The target was a ribosomal protein eL8/eL30/eS12/Gadd45 domain-containing protein from Lactobacillaceae, possibly represented by a single domain.

Target sequence: MINKINNKKQFLNFLGIAQGAGKIISGENTLIMKIKAHQIGFLIIAADAGQATSKKFHDKASSHKIPLNDQFTKKELSHAIGRNRIVMGLQDRGFVNHLIELNQNTKG

Starting binder sequence: MNFNRYFQYLFEFIEERIEAAGGERRRRLRRLLRRARRFKRKFRREAERGDYRDYYENGPFEEFDEDDPELREFHRSIRRAFEEIIRIALAI

Backbone model:
């Protein structure tokens, strides 16, 4: 119980520092282009994203074998990174690898 | 979101790694935390001198399009500092 709450906080916390480091990629069209170019290693989509947007990115993540987290609302994600975003991605291997580790802990 | 909050995330990230580490790794991470704190003080002072205190304390963390070259460079220097510290922490 405490570990699960801490793990969710750790994930959102790391998104905040990734934003601080300028590593968050946003914009649906930009993300789709970079996914097709194999330049996205991790995807995050808001749990309350619209059905069409959610399906689009879940399908893209599945077909390109990109790890995806969908456990946080737009409000939680926007609070963590300081910007209103429903979908975002990361390219940097060090950041991506750490997110994969954290993501396994949030699925609890 | 303001830069104080981003620095708080960075400190917590390093502190969690300190708790999980022992020996020389812990000492290296403690030095890194002190470095991160010095960076925060440095950038706050620079924001005060550069007449962009409000962006530092209250503005969103933007990736782009500042019309002010000094504010743009200030932003880039903070991003580079964050990236460097995070990479070191992950490597330790």
């Amino acid at each position: 119980m405490i570990n699960k709450i801490n793990n969710k906080k750790q994930f959102l916390n790391f998104l905040g520092i990734a934003q601080g480091a300028g590593k968050i990629i946003s914009g649906e069209n930009t993300l789709i282009m970079k996914i097709k170019a194999h330049q996205i290693g991790f995807l995050i989509i808001a749990a309350d994203a619209g059905q069409a947007t959610s399906k689009k990115f879940h399908d893209k993540a599945s077909s390109h074998k990109i790890p995806l987290n969908d456990q946080f609302t737009k409000k939680e994600l926007s609070h963590a990174i300081g910007r209103n975003r429903i979908v975002m991605g990361l390219q940097d291997r060090g950041f991506v690898n750490h997110l994969i580790e954290l993501n396994q802990n949030t699925k609890g | 979101m303001n830069f104080n909050r981003y620095f708080q995330y960075l400190f917590e990230f390093i502190e969690e790694r300190i708790e999980a580490a022992g020996g020389e790794r812990r000492r290296r991470l403690r030095r890194l935390l002190r470095r991160a704190r010095r960076f925060k003080r440095k950038f706050r002072r620079e924001a005060e001198r550069g007449d962009y205190r409000d962006y530092y304390e209250n503005g969103p963390f933007e990736e782009f399009d500042e019309d002010d070259p000094e504010l743009r460079e200030f932003h880039r220097s903070i991003r580079r500092a964050f990236e460097e510290i995070i990479r070191i922490a992950l490597a330790i």

All structures and binding outcomes described here are computational predictions, and none comes from an experiment.

The Y9F/E83R variant's predicted binding paralleled that of the starting design. In the binder's first helix, F9 still lay against target G16 and I17 but no longer reached N13. In the fourth helix, R83 gave up the glutamate's salt bridge to target K23 and hydrogen-bonded to the backbone of A21. Binder R87 lost its salt bridge to target D92, while binder L90 gained target F14 and F95, so gains may have offset losses. The starting sequence remained the working design.

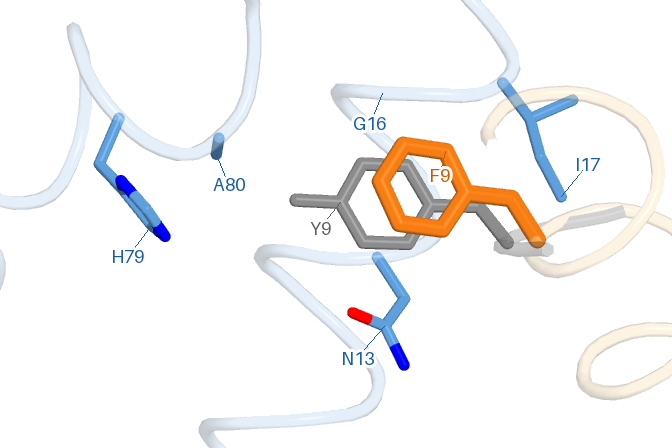
Y9F is shown near target N13, G16, I17 and A80, with the old side chain in gray, the new one in orange and target residues in blue. These views use one predicted model apiece and draw its polar contacts as dashes; the discussion ignores those that don't recur across predictions.

Under M1H, predicted binding was essentially unaffected. The binder's N-terminal methionine had rested on target I81 and G82, whereas histidine found no lasting partner. Binder F61 also left target G20. Neither contact appeared to contribute much, and the mutation was not kept.

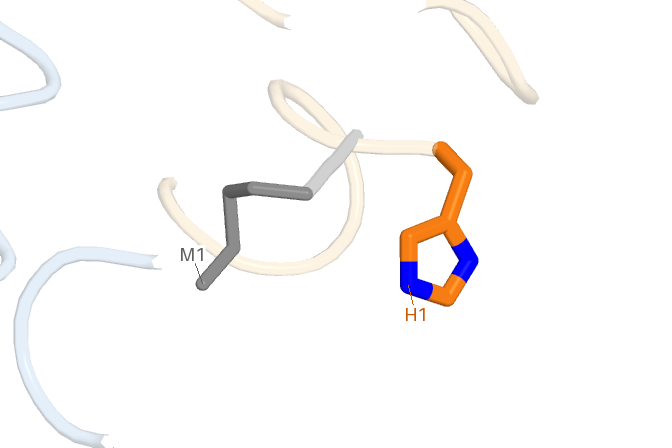
M1H is shown with the old binder laid onto the new pose and no target residue near enough to be drawn.

Judged against the working design, E83Q conferred diminished binding in the prediction. Glutamine is about the size of glutamate but uncharged, and it traded the salt bridge with target K23 for a hydrogen bond to the A21 backbone. The bridge from binder R87 to target D92 also disappeared. Y9F/E83R had tolerated the same losses, perhaps because it gained hydrophobic packing that this design lacked. E83 was retained.

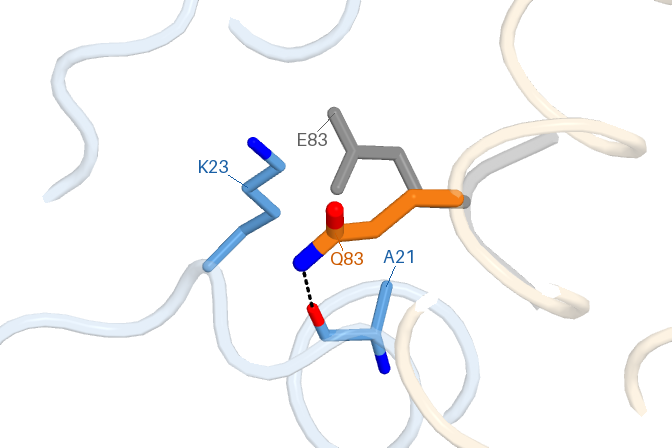
E83Q is shown beside target A21 and K23.

The F13L variant's computed binding was on a par with the working design's. In the first helix, phenylalanine had covered target F14, I17 and H98, but the smaller leucine made no persistent contact. Binder L90 picked up target F14, and binder I92 picked up target G94 and F95, which may have compensated. F13 stayed.

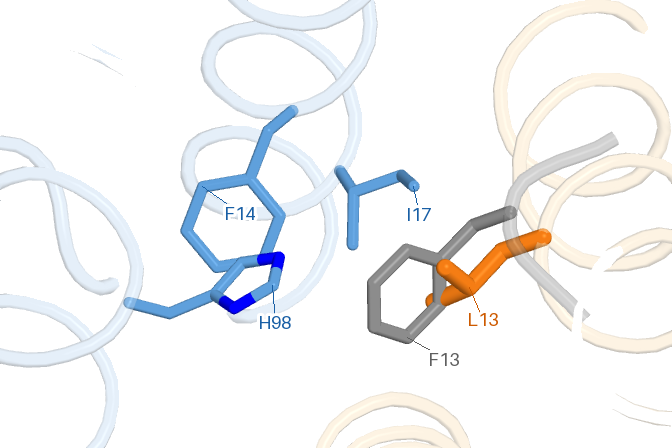
F13L is shown with target F14, I17 and H98.

Under Y6F/E83F, predicted binding was worse. Without its hydroxyl, the ring at binder position 6 shifted from target G16 and Q19 to G20. F83 lay against target K23 and F95 but could not form a salt bridge, and binder R87 lost its own bridge to target D92. The lost charge pairs were a plausible cause, although the mutations were not separated. Both were discarded.

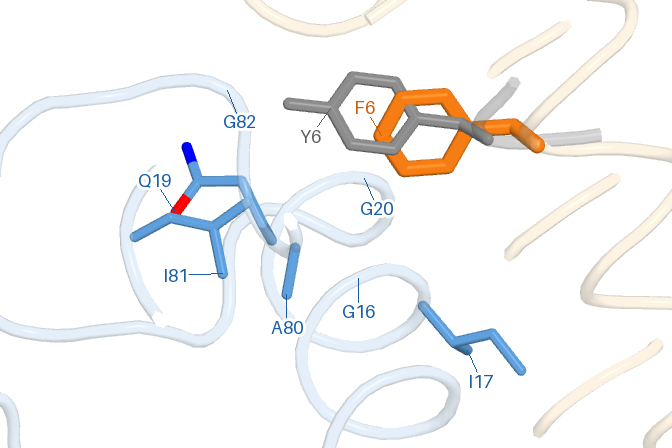
Y6F is shown near target G16, Q19 and G20.

Relative to the working design, I86L conferred weaker predicted binding. In the fourth helix, isoleucine had nestled against target I17 and F95, and with leucine the complex could not be modelled reliably. The two side chains have the same volume but branch at different carbons, suggesting that this hydrophobic site was sensitive to shape. I86 was retained.

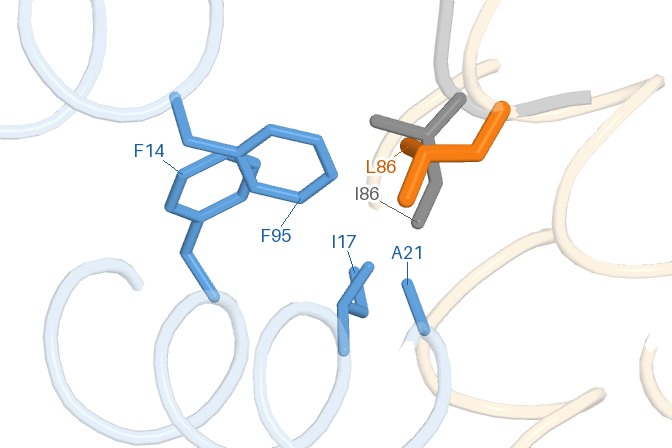
I86L is shown among target F14, I17, A21 and F95.

The Y6N variant outperformed the working design in predicted binding. Tyrosine had leaned on target G16 and Q19, whereas asparagine only grazed G16 and G20. Meanwhile, binder R5 moved its hydrogen bond to the backbone of target H79. Glycines leave a helix's backbone exposed, and a smaller side chain may have let the binder settle more comfortably against this one. Y6N became the working design.

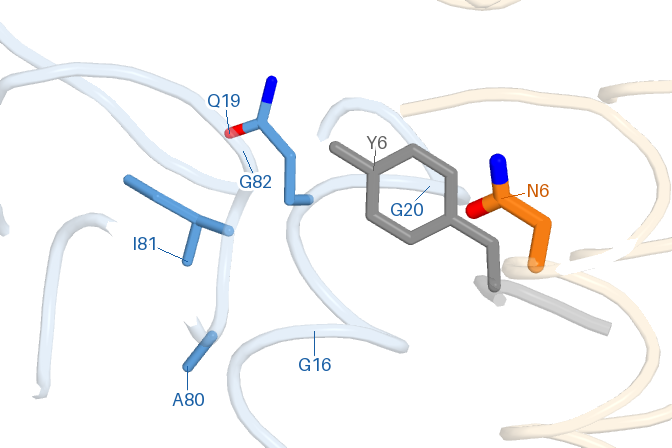
Y6N is shown near target G16, Q19 and G20.

Under F82I, computed binding was far worse. The phenylalanine in the fourth helix had spanned target I17, G20 and A21, but isoleucine reached only G20 and A21. Binder Y9 also lost a hydrogen bond to the backbone of target A80, and new contacts from binder E16 and R79 did not make up the difference. A broad, flat ring probably suited this shallow surface better than a short, branched chain. F82 was kept.

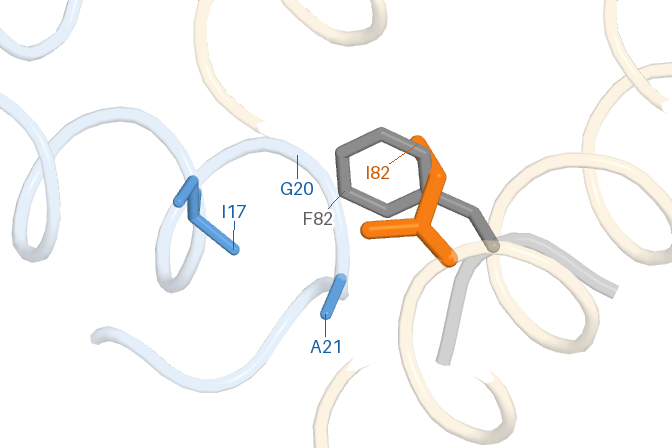
F82I is shown against target I17, G20 and A21.

Compared with the working design, E62K/L90I conferred greatly diminished predicted binding, and no dependable pose emerged. E62, in a binder loop, had brushed target R83, and L90, in the fourth helix, had rested on target H98. Lysine might have been repelled by the arginine, or isoleucine might have fitted poorly, but the result could not distinguish these possibilities. Neither mutation was adopted.

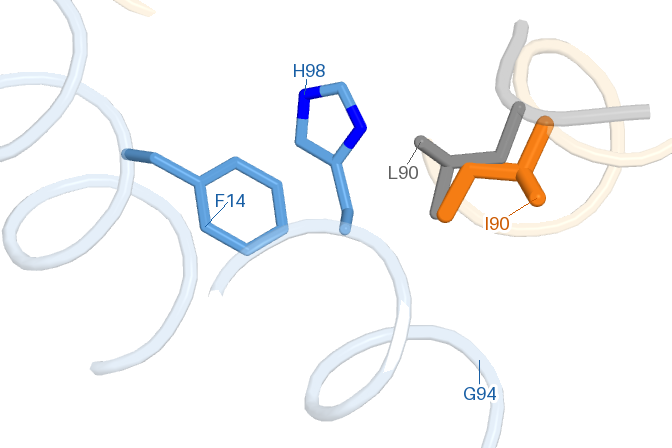
L90I is shown near target F14, G94 and H98.

The E83A variant's predicted binding fell far below the working design's. Alanine touched target A21 but lost both the packing and the salt bridge with K23. The effect extended to the first helix, where binder R5 and Y9 lost their hydrogen bonds to the target backbone at H79 and A80. The glutamate therefore seemed to help seat the binder as a whole, and it was retained.

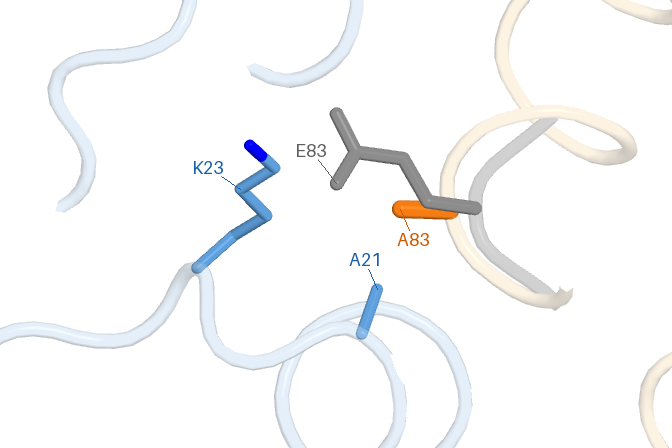
E83A is shown beside target A21 and K23.

Under R17K/F82I, predicted binding was much worse, and the binder's placement was uncertain. R17, in the first helix, had made only glancing contact with target H98, whereas binder F82 had covered target I17, G20 and A21. Because F82I alone had already been very damaging, it probably accounted for much of the loss. Both mutations were dropped.

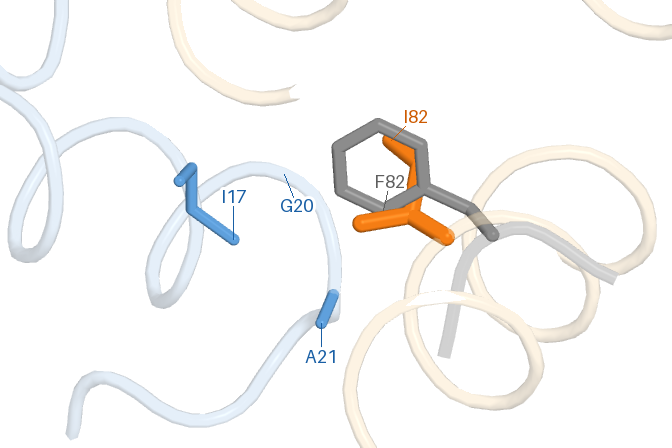
F82I is shown with target I17, G20 and A21.

Judged against the working design, E83A/R87E conferred much poorer binding in the model. Binder R87 had paired with target D92 while lying near the like-charged K23. E87 reversed this arrangement, pairing with K23 while lying near the like-charged D92, and binder A83 scarcely reached the target. Moving the acid one turn along the helix thus restored a bridge to K23 without rescuing the loss of E83. The working design was unchanged.

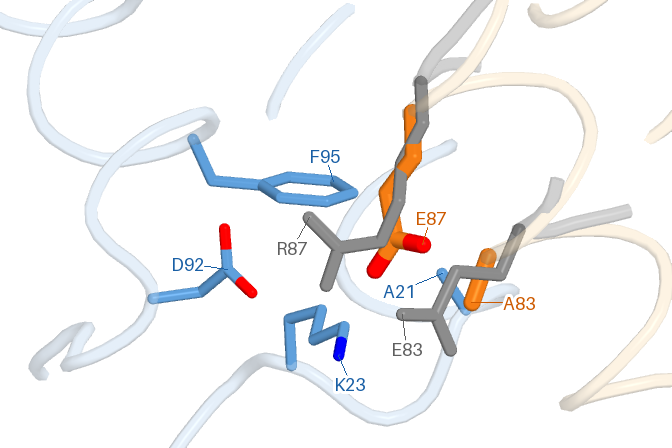
E83A/R87E is shown near target A21, K23, D92 and F95.

The E83D/L90A variant was predicted to underperform the working design by a wide margin, and it yielded no trustworthy complex. Aspartate kept the charge that had paired with target K23 but had a shorter reach, while alanine removed most of the side chain that had met target H98. Either shortening could have been responsible, and neither was kept.

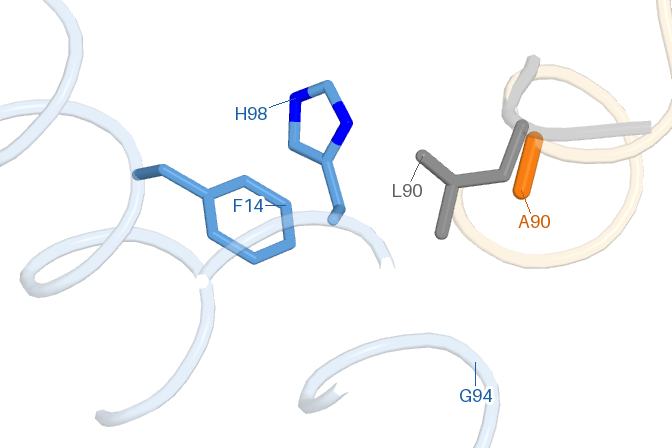
L90A is shown near target F14, G94 and H98, with the variant laid onto the earlier design's pose.

Under N6V/Y9Q, predicted binding was better. Binder Y9 had contacted target G16 and hydrogen-bonded to the A80 backbone. Q9 lay against both N13 and G16 of the target, and its own backbone hydrogen-bonded to N13. Binder V6 had no stable partner, but E63, in the binder's loop, gained a salt bridge to target R83. A slender, polar glutamine may have suited this surface, although the gain belonged to the pair. This became the working design.

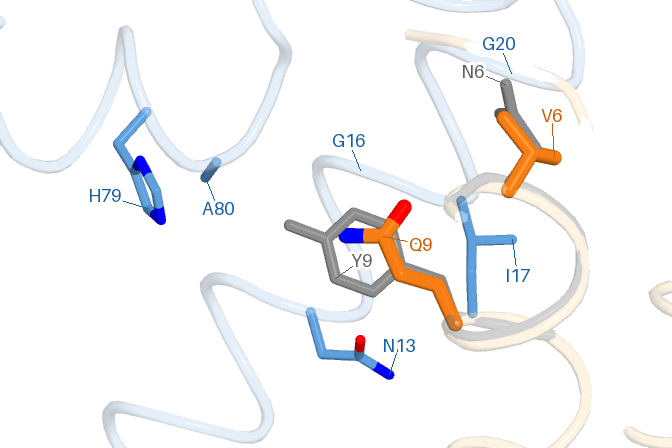
N6V/Y9Q is shown near target N13, G16, G20 and A80.

Set against the working design, Q9Y/E83Y conferred sharply reduced predicted binding. Binder Y9 regained the bond to the target's A80 backbone but lost glutamine's contacts with N13. Binder Y83 lay against target K23 and F95 and hydrogen-bonded to D92, at the cost of the K23 salt bridge. As in Y6F/E83F, an aromatic ring appeared a poor substitute for the acid, though the reversal at position 9 may also have contributed. Both were set aside.

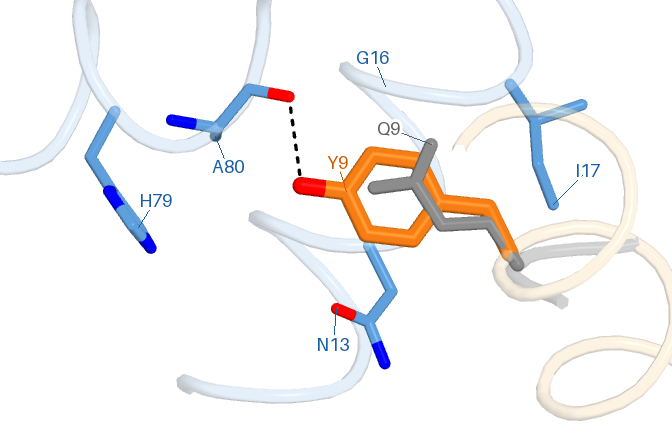
Q9Y is shown near target N13, G16 and A80.

The I86E/L90S variant's computed binding lagged far behind the working design's, with no reliable binding mode. Binder I86 had met target I17 and F95, and binder L90 had met target H98. Burying a charged or polar group against nonpolar surface costs it favorable interactions with water, which probably made this pair unsuitable. The hydrophobic residues were retained.

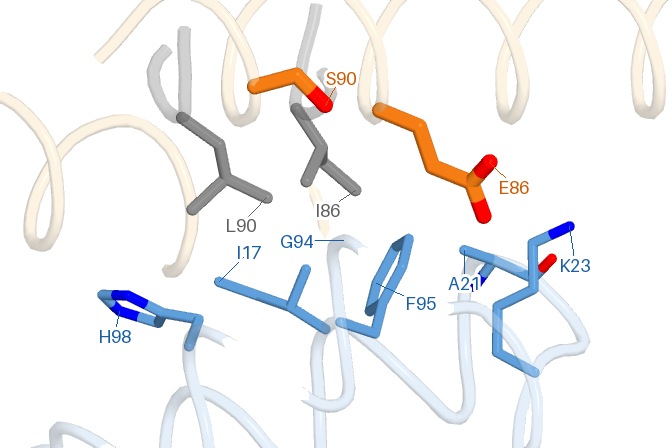
I86E/L90S is shown near target I17, F95 and H98, with the variant laid onto the earlier design's pose.

Under V6N/Y55F, predicted binding was far better. Where valine had made no lasting contact, binder N6 hydrogen-bonded to the backbone of target G16. Binder R5 gained packing and a hydrogen bond with target H79, although binder F13 left target H98. Position 55, in the third helix, had no steady contact with the target before or after, so any effect there was presumably indirect. The asparagine offered the more visible explanation, but its share was not isolated. This became the working design.

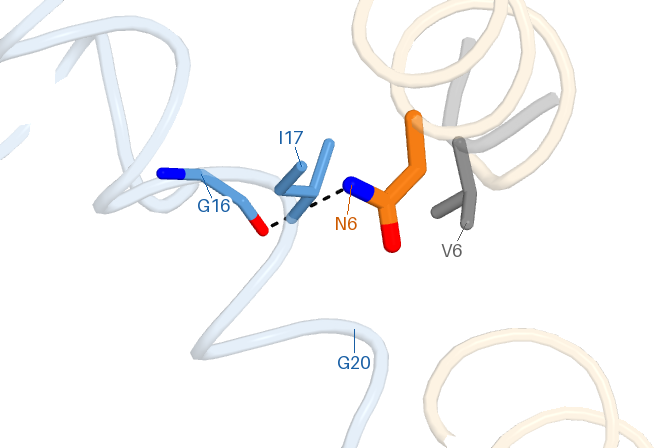
V6N is shown beside target G16, I17 and G20.

Judged against the working design, Q9L/F61G conferred greatly weakened predicted binding. Binder Q9 had been hydrogen-bonding to target N13 and the A80 backbone, whereas leucine offered only packing against N13, G16 and I17. In the loop, G61 lost the backbone hydrogen bond that F61 had made to target R83. Binder R5 and N6 also lost their bonds to the target backbone. The missing amide or a more flexible loop could have unsettled this network, and neither mutation was kept.

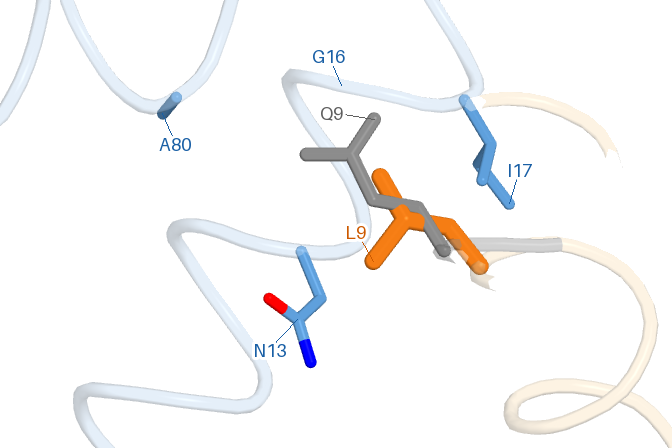
Q9L is shown near target N13, G16, I17 and A80.

The I86A/R87E variant was predicted to bind far less well than the working design. Binder I86 had been lodged against target F14, I17 and F95, and alanine only skimmed this patch. Binder E87 again exchanged the salt bridge with target D92 for one with K23, and binder L10 lost target I17. An underfilled hydrophobic site was a likely cause, though the charge reversal may have added to it. Both mutations were discarded.

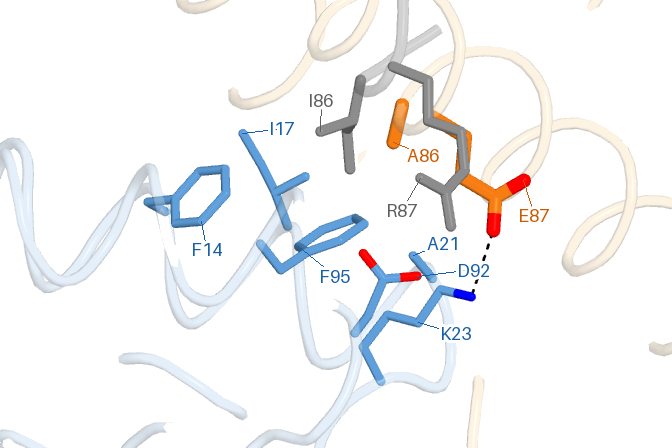
I86A/R87E is shown among target F14, I17, K23, D92 and F95.

The best design overall was therefore the one reached with V6N/Y55F, which differed from the start by Y6N/Y9Q/Y55F. Its interface was modelled with confidence, and its predicted binding was far better than the starting design's.

Final binder sequence: MNFNRNFQQLFEFIEERIEAAGGERRRRLRRLLRRARRFKRKFRREAERGDYRDFYENGPFEEFDEDDPELREFHRSIRRAFEEIIRIALAI

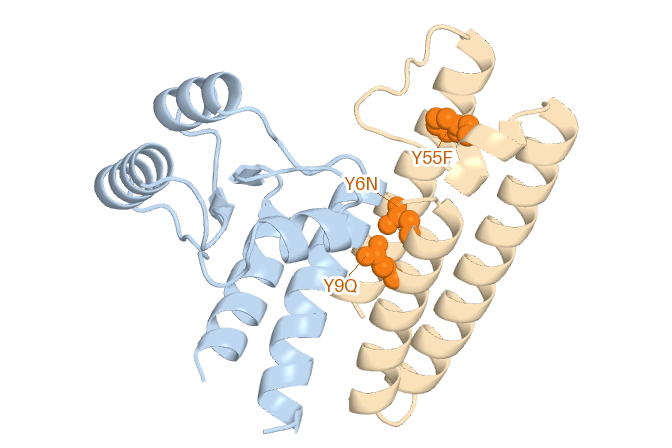
The whole final complex is shown with the target in pale blue, the binder in pale orange and the side chains that differ from the start as orange spheres.

The predictions favored a hydrophobic center on the binder's fourth helix, with an aromatic F82 across target I17, G20 and A21 and a β-branched I86 against F14, I17 and F95. Even F82I and I86L were unfavorable. Leucine at binder position 90, against target H98, also seemed worth keeping, although its replacements were always accompanied by another mutation.

Beside this center, the predictions favored binder E83 paired with target K23 and binder R87 paired with target D92. Neutral or shortened residues at 83 and an acid at 87 appeared only in poorer designs, and arginine at 83 merely broke even alongside Y9F.

On the first helix, the predictions favored modest polar side chains over tyrosines, with binder N6 and Q9 joining R5 in hydrogen bonds to the target backbone at G16, A80 and H79, respectively. Binder positions 1 and 13 each tolerated a substitution, and the separate value of F55 remained unknown. The changes to avoid were those that reshaped the hydrophobic center, broke the neighboring charge pairs or restored bulk beside the target's exposed backbone.